# Nanobody designs against a HicB-like antitoxin

The target is the HicB-like antitoxin of toxin-antitoxin system domain-containing protein from unclassified Candidatus Dependentiae.

Target sequence: MESKKKYKSLNYYLSLPWTYTVEQVSDKDKNKIYVVRVNELPGICTDATSLDEAIKLIKEPMKAAFEFYMENGEDIPQPVKEEDFKGNIAYRTTSRRHYLISKEAKEKEQSLSQVIDNLIDSALVHKHRSS

Starting nanobody, numbered sequentially along the chain: QVQLQESGGGLVQAGESLRLSCAASGGTLKIISMGWFRQAPGKEREFVASILVGSGKTYAMDFVKGRFTISRDNSKNTLYLQMNSLKPEDTAVYYCAAVAVRRVGGGYEFSMYWGQGTQVTVSS

Modelled complex:
Amino acid sequence: MESKKKYKSLNYYLSLPWTYTVEQVSDKDKNKIYVVRVNELPGICTDATSLDEAIKLIKEPMKAAFEFYMENGEDIPQPVKEEDFKGNIAYRTTSRRHYLISKEAKEKEQSLSQVIDNLIDSALVHKHRSS
Amino acid sequence: QVQLQESGGGLVQAGESLRLSCAASGGTLKIISMGWFRQAPGKEREFVASILVGSGKTYAMDFVKGRFTISRDNSKNTLYLQMNSLKPEDTAVYYCAAVAVRRVGGGYEFSMYWGQGTQVTVSS
């Protein structure tokens, strides 16, 4: 297989909007530690006594993963950016759900899209801001 | 599973040198990088230097450039840190770390491993 992949710098990949899972746990001595995992890079995680420390430490295994992908001509898993999504969603659902959102749209004098937007904002936007 | 064992720590006077070693053993996983971290009393653990196994490219923090040199013996899976012109500020527990990879279900899974650390104490 011919390699046609052109890679950016390590700093470029480090600057992408990676997402993290953070868990605060207590060790057996009741010391609080943070476990941080990079969601898009399986197995990349670290722990530390503060979140800032964990984020600084995790950059090193991230660099190692990037180098590995580059050396093997592999696609680097990348986080997505909001602007990569154009807002067009193909959605198929039950008659029941379609009826409910259509009824809500009529009652509130809103478009179907506006009702869906309101429901999505109510359910999802707070979660992502607080995580 | 990778096991890391640090050695070479000790007590030295400012201006002297030490060489730390980290032997990797016990694993069938492919190690793709190795590095050194340190933790001074009351401070957070911080990155010192690392080496990427494939390219041999090295990274080091500004506070150690010109004084510390990271290297690796490919034949022995052993990482070294040559520490010259040591300062009291370099006093810390030094940890070896390694990143390994395996192929899983059409993709890759990475793992990070830590040694137990070796104490370096630099007196003025």
């Amino acid at each position: 297989m011919e390699s046609k992949k052109k890679y950016k710098s390590l700093n470029y990949y480090l600057s992408l909007p990676w997402t993290y899972t953070v868990e605060q746990v207590s060790d057996k001595d009741k010391n609080k530690i943070y476990v941080v995992r990079v969601n898009e890079l399986p197995g990349i995680c670290t722990d530390a006594t503060s979140l800032d420390e964990a984020i600084k430490l995790i950059k090193e295994p991230m660099k190692a993963a990037f180098e590995f992908y580059m050396e093997n001509g592999e696609d680097i898993p990348q986080p997505v950016k909001e602007e990569d999504f154009k807002g067009n969603i193909a959605y198929r659902t039950t008659s029941r759900r379609h009826y409910l959102i259509s009824k809500e749209a009529k009652e509130k004098e809103q478009s179907l899209s506006q009702v869906i937007d309101n429901l999505i904002d109510s359910a999802l936007v707070h979660k992502h801001r607080s995580s | 599973q990778v096991q890391l064992q640090e050695s070479g720590g000790g007590l030295v006077q400012a201006g002297e040198s030490l060489r730390l070693s980290c032997a990797a053993s016990g694993g069938t996983l492919k190690i793709i990088s190795m590095g050194w971290f340190r933790q001074a009393p009351g401070k957070e653990r911080e990155f010192v230097a690392s080496i990427l196994v494939g390219s041999g490219k090295t990274y080091a923090m500004d506070f150690v450039k010109g004084r510390f040199t990271i290297s690796r013996d490919n034949s022995k899976n052993t990482l070294y840190l040559q520490m010259n012109s040591l300062k009291p500020e370099d006093t810390a527990v030094y940890y070896c770390a390694a990143v390994a990879v395996r192929r899983v279900g059409g993709g890759y899974e990475f793992s990070m491993y830590w040694g137990q650390g070796t104490q370096v104490t630099v007196s003025s």

All structures and binding effects here come from computation, not measurement.

Design 1. The substitution is serine 111 to glycine, in the binder's CDR3, where the serine only grazes target Gly43. If it is introduced, binding is predicted to weaken, so the starting sequence remains the running best. Glycine makes the same marginal contact, which leaves the loss unexplained, although a more flexible loop may be responsible.

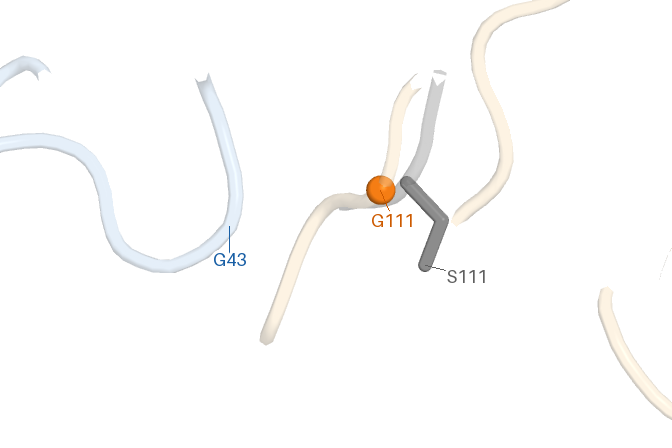
Serine 111 to glycine beside target Gly43, with the old side chain in gray, the new one in orange and target residues in blue. Only one of the repeated predictions is pictured each time, with dashes for its possible hydrogen bonds; the discussion ignores those that don't recur across predictions.

Design 2. Serine 55 to threonine in CDR2 is paired with methionine 112 to leucine in CDR3. The serine makes a backbone hydrogen bond to target Glu71, and the methionine rests on target Pro61. If the binder undergoes both, its complex is expected to form more readily, and the pair enters the running best. Thr55 keeps the Glu71 bond and adds packing and hydrogen bonds with target Glu67, while Leu112 only brushes the Pro61 area. Threonine's extra contacts may help, but the two effects cannot be separated here.

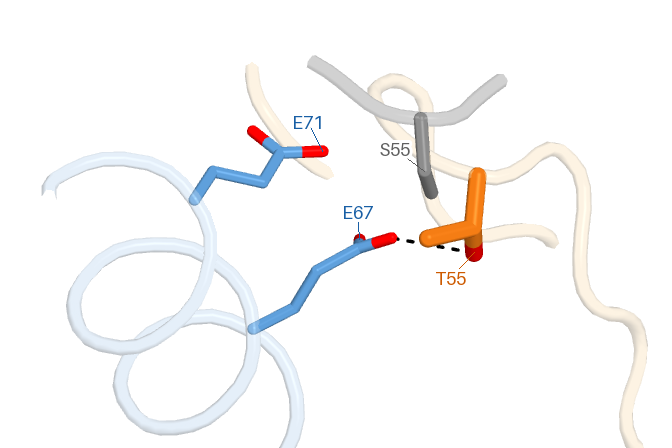
Serine 55 to threonine, with target Glu67 and Glu71.

Design 3. Threonine 55 to tyrosine replaces the binder residue bonded to target Glu67 and Glu71. Predicted binding goes down, and the threonine stays. Tyrosine lies against Glu71 but forms none of those hydrogen bonds, which suggests that a large ring fits poorly beside this acidic stretch of helix.

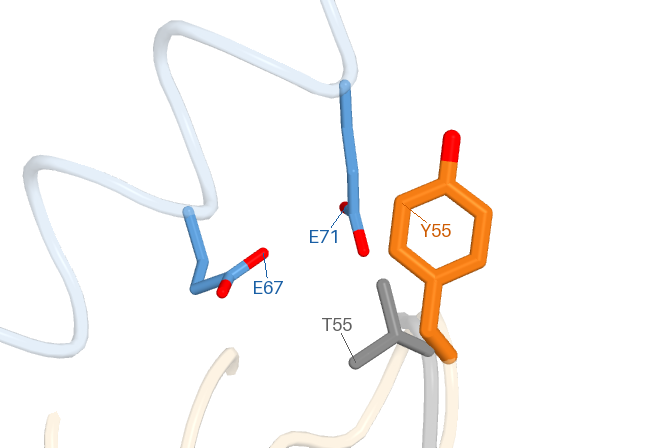
Threonine 55 to tyrosine, with target Glu67 and Glu71.

Design 4. Glycine 54 to arginine in CDR2 comes with phenylalanine 110 to tyrosine in CDR3. The glycine lightly touches target Glu67 and Glu71, while the phenylalanine sits against target Ile44, Ala65, Phe68 and Tyr69 and bonds to Gly43 through the backbone. Given both, the binder is predicted to bind far worse, and neither is kept. It docks differently, with Arg54 forming salt bridges to target Asp27 and Asp47, and Tyr110 hydrogen bonding to target Thr46. A new charge or a hydroxyl in a largely nonpolar pocket could each disturb the original fit.

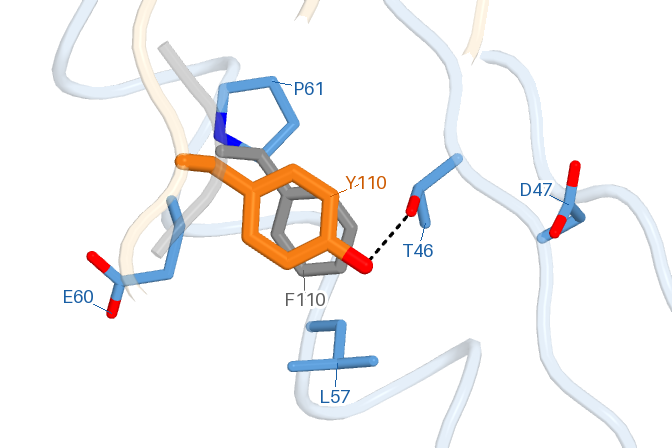
Phenylalanine 110 to tyrosine, with the old binder laid onto the new pose near target Thr46, Asp47, Leu57, Glu60 and Pro61.

Design 5. Valine 99 to leucine alters a CDR3 residue that contacts target Glu60, Pro61 and Ala64. This variant is predicted to leave the binder better able to bind, and it becomes the running best. Leucine keeps Pro61 and Ala64 and trades Glu60 for Ile44, so its longer side chain probably fills this hydrophobic patch more fully. Elsewhere, binder Glu44 gains a salt bridge to target Lys56, and Thr55 gives up its Glu67 hydrogen bonds while settling against target Glu71.

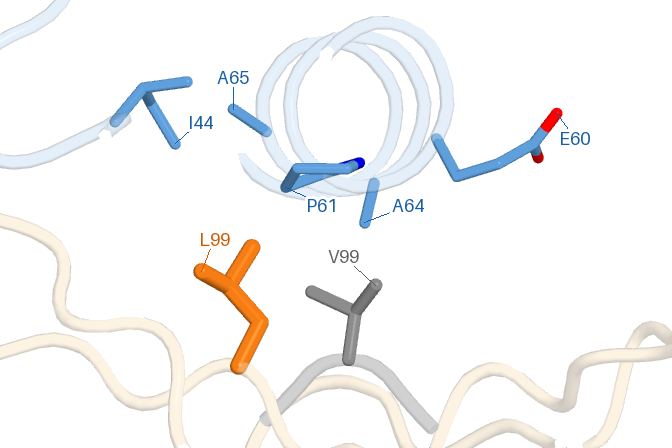
Valine 99 to leucine, with target Ile44, Glu60, Pro61, Ala64 and Ala65.

Design 6. Glutamate 109 to aspartate accompanies phenylalanine 110 to glutamate. Both original CDR3 residues contact target Pro42, and the phenylalanine also occupies the pocket at target Ile44, Ala65, Phe68 and Tyr69. If these are introduced, binding is expected to weaken sharply, so both are dropped. No reliable bound structure emerges. Burying a charge in that pocket is probably costly, though the shorter acid at 109 may contribute.

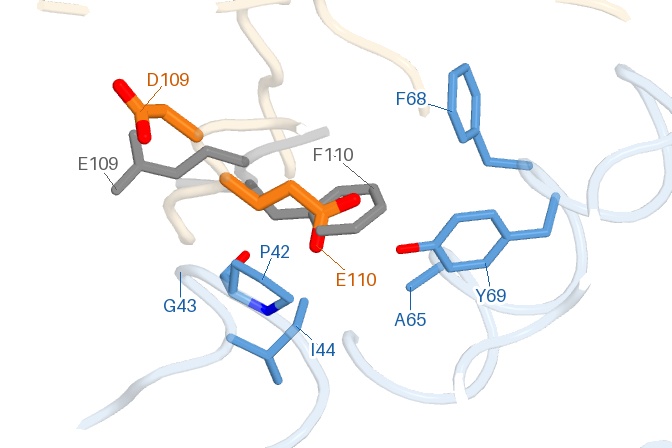
Phenylalanine 110 to glutamate and glutamate 109 to aspartate, laid onto the earlier pose near target Pro42, Ile44, Ala65, Phe68 and Tyr69.

Design 7. Leucine 99 to valine is combined with glutamate 109 to glutamine. The leucine contacts target Ile44, Pro61 and Ala64, and the glutamate leans on target Pro42. With both, the modelled complex forms much less readily, and the running best stands. Val99 no longer reaches Ile44, and Gln109 leaves Pro42 for a faint contact with target Gly43. Undoing the gain of design 5 probably explains part of the drop, and the glutamine may add to it.

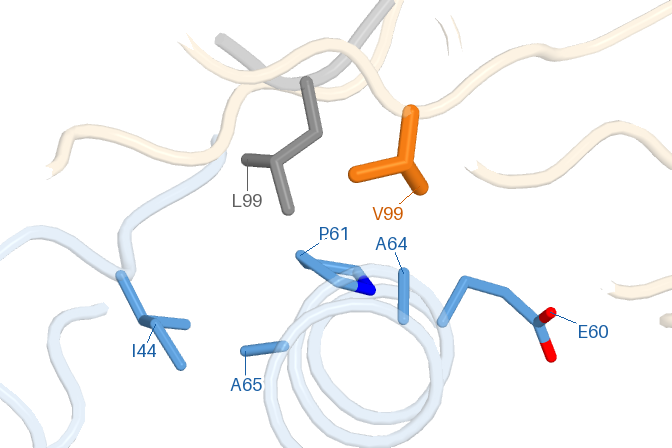
Leucine 99 to valine, with target Ile44, Glu60, Pro61, Ala64 and Ala65.

Design 8. Phenylalanine 110 to leucine is the only change, at the binder residue enclosed by target Ile44, Ala65, Phe68 and Tyr69. Computed binding falls steeply, and phenylalanine is retained. The variant cannot be placed on the target with confidence. Hydrophobicity alone seems insufficient in a pocket whose two aromatic residues may favor a flat, nonpolar ring.

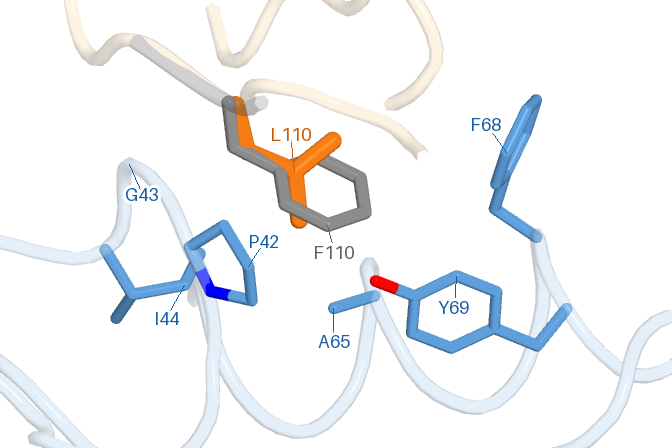
Phenylalanine 110 to leucine, with target Pro42, Gly43, Ile44, Ala65, Phe68 and Tyr69.

Design 9. Glycine 54 to leucine adds a side chain where CDR2 just skims target Glu71. If the binder is given it, it is predicted to bind far worse, so glycine remains. The binding arrangement becomes uncertain. The loop may lack room for bulk here, or need a backbone shape that glycine allows, and either would also fit design 4.

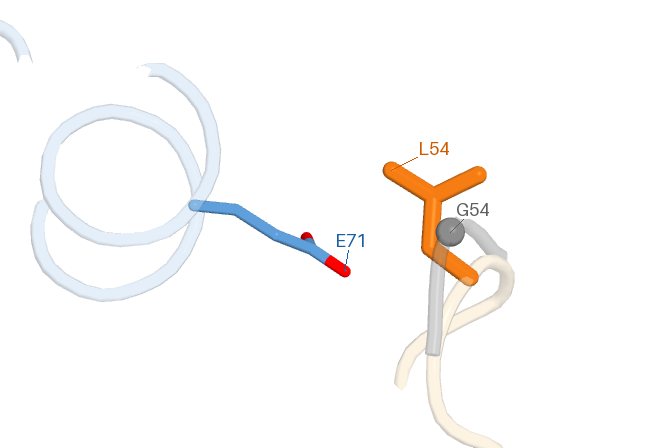
Glycine 54 to leucine, beside target Glu71.

Design 10. Tyrosine 108 to leucine replaces a CDR3 ring that lies against target Phe68 and Glu74 and hydrogen bonds to the latter. The variant is expected to be less able to bind and is set aside. Leucine contacts target Phe68 and Tyr69 but cannot form the hydrogen bond, and binder Phe110 loses touch with Phe68. A new salt bridge from binder Arg103 to target Glu74 apparently does not compensate.

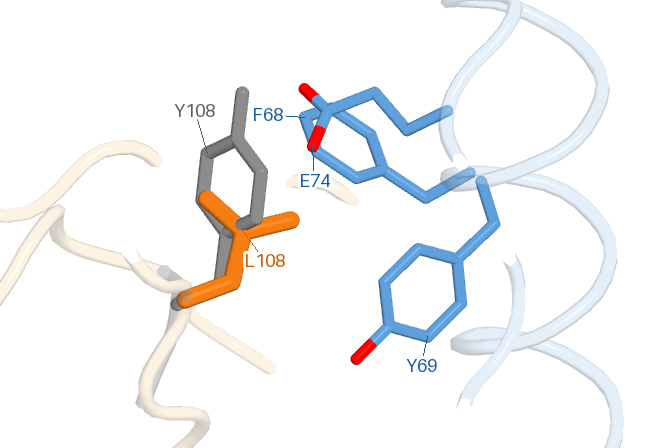
Tyrosine 108 to leucine, with target Phe68, Tyr69 and Glu74.

Design 11. Leucine 99 to glycine removes the binder side chain covering target Ile44, Pro61 and Ala64. If it is introduced, predicted binding weakens greatly, and leucine stays. No dependable pose is found, plausibly because glycine leaves a cavity in the hydrophobic center of the interface.

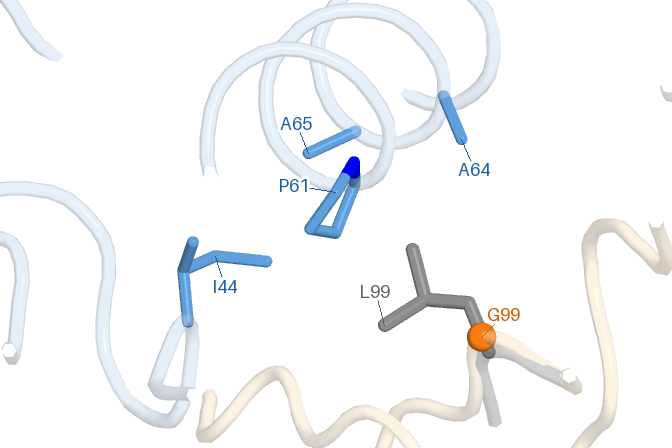
Leucine 99 to glycine, laid onto the earlier pose near target Ile44, Pro61, Ala64 and Ala65.

Design 12. Isoleucine 32 to arginine in CDR1 comes with lysine 57 to proline in CDR2. The isoleucine touches target Phe68, and the lysine forms a salt bridge with target Glu67. If the binder undergoes both, the complex is predicted to form less readily, and neither is adopted. The binder takes another orientation, with Arg32 bonding to target Thr46 and Asp47, and Pro57 against target Ile33 and Val35. Losing either original contact could explain the move.

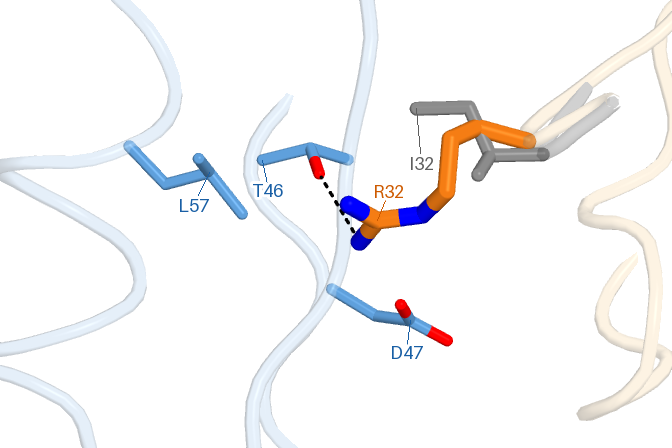
Isoleucine 32 to arginine, with the old binder laid onto the new pose near target Thr46, Asp47 and Leu57.

Design 13. Threonine 55 to serine restores the starting residue where the binder now rests on target Glu71. Modelled binding goes down, so threonine is kept. Serine hydrogen bonds to Glu71 but loses the packing, and binder Trp114 loses its hydrogen bond to target Thr46. Together with design 3, this suggests that threonine offers the best-fitting size of the three residues tried.

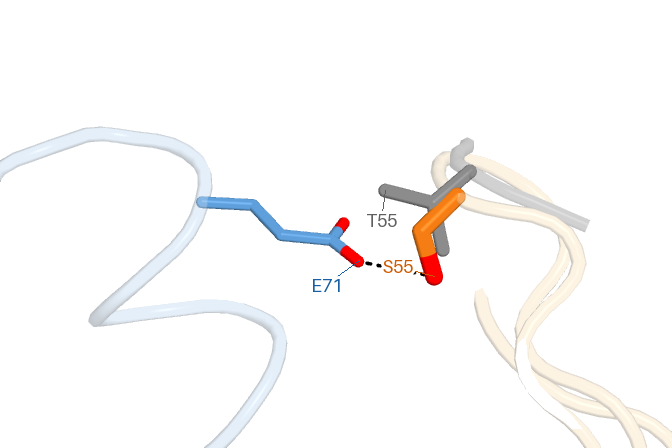
Threonine 55 to serine, beside target Glu71.

Design 14. Leucine 99 to tyrosine puts an aromatic ring at the binder's contact with target Ile44, Pro61 and Ala64. Given this substitution, the binder is expected to bind much worse, and the running best is unchanged. Its position on the target is unresolved. The rigid, polar-tipped ring is probably too large for the space that leucine fills.

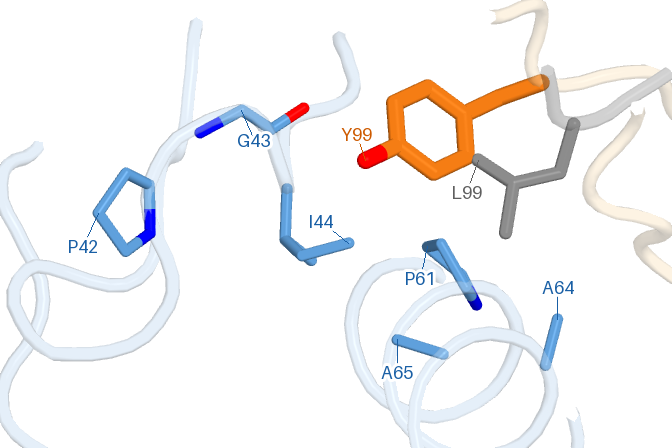
Leucine 99 to tyrosine, with target Pro42, Gly43, Ile44, Pro61, Ala64 and Ala65.

Design 15. Serine 111 to lysine changes the CDR3 residue in light contact with target Gly43. This variant is predicted to leave the binder far less able to bind, and it is not carried forward. Lysine also just brushes Gly43, but binder Leu99 loses target Ile44, Thr55 loses target Glu71, and binder Glu44 loses its salt bridge to target Lys56. Since glycine also does worse, serine may matter by helping to shape the loop.

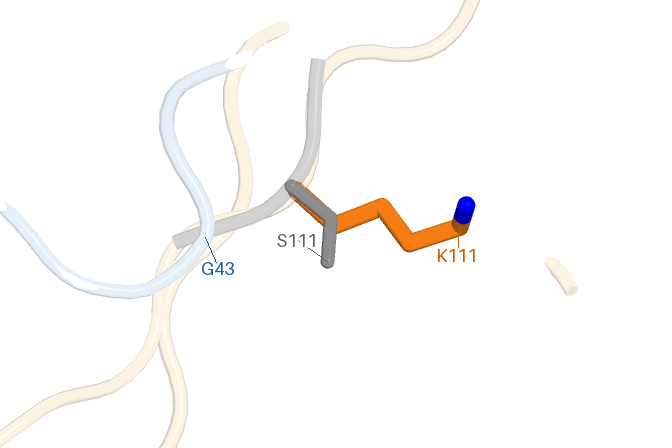
Serine 111 to lysine, beside target Gly43.

Design 16. Leucine 99 to isoleucine is paired with arginine 103 to tyrosine, both in CDR3. The leucine contacts target Ile44, Pro61 and Ala64, while the arginine only grazes target Glu74. If both are introduced, computed binding weakens markedly, so neither is retained. Like valine, Ile99 touches target Glu60 and misses Ile44, and Tyr103 makes no stable contact. Branching close to the backbone may limit reach at 99, but the lost positive charge near Glu74 could also matter.

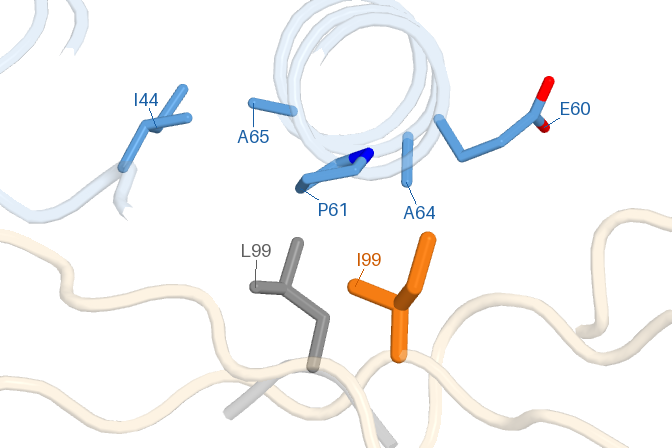
Leucine 99 to isoleucine, with target Ile44, Glu60, Pro61, Ala64 and Ala65.

The best overall is design 5, which carries serine 55 to threonine, valine 99 to leucine and methionine 112 to leucine. It has a confidently modelled interface and is predicted to bind far better than the starting nanobody.

Final sequence: QVQLQESGGGLVQAGESLRLSCAASGGTLKIISMGWFRQAPGKEREFVASILVGTGKTYAMDFVKGRFTISRDNSKNTLYLQMNSLKPEDTAVYYCAALAVRRVGGGYEFSLYWGQGTQVTVSS

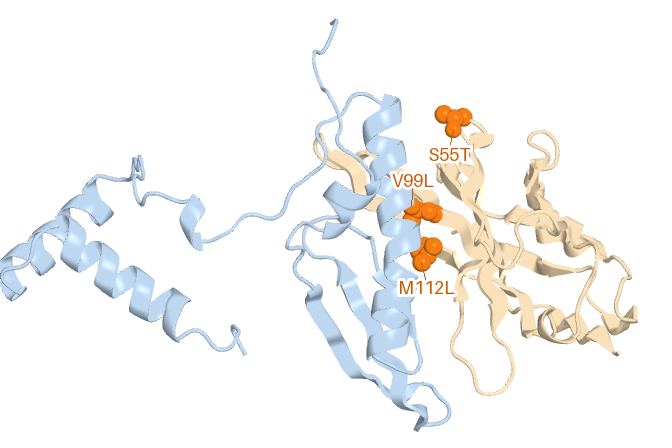
The final complex, with the target in pale blue, the binder in pale orange and the side chains that differ from the start as orange spheres.

Against this target, the predictions favor a closely fitted hydrophobic center supplied by CDR3. That means leucine at 99 against target Ile44, Pro61 and Ala64, and phenylalanine at 110 among target Ile44, Ala65, Phe68 and Tyr69. Beside them, Tyr108 offers a ring to target Phe68 and a hydrogen bond to Glu74, while Glu109 rests on target Pro42. In CDR2, the predictions favor threonine at 55 against target Glu71, with Lys57 paired to target Glu67. Framework residues, none of them varied here, complete the interface: Phe37 and Phe47 lie on target Glu60, and binder Glu44 and Arg45 form salt bridges to target Lys56 and Glu53.

The predictions argue against a much smaller or larger side chain at 99, loss of the ring at 108 or 110, and replacing Gly54 or Ser111, even though those two hardly touch the target. Both designs that add an arginine dock differently, near target Asp47, and are predicted to bind worse, although each also carries a second substitution.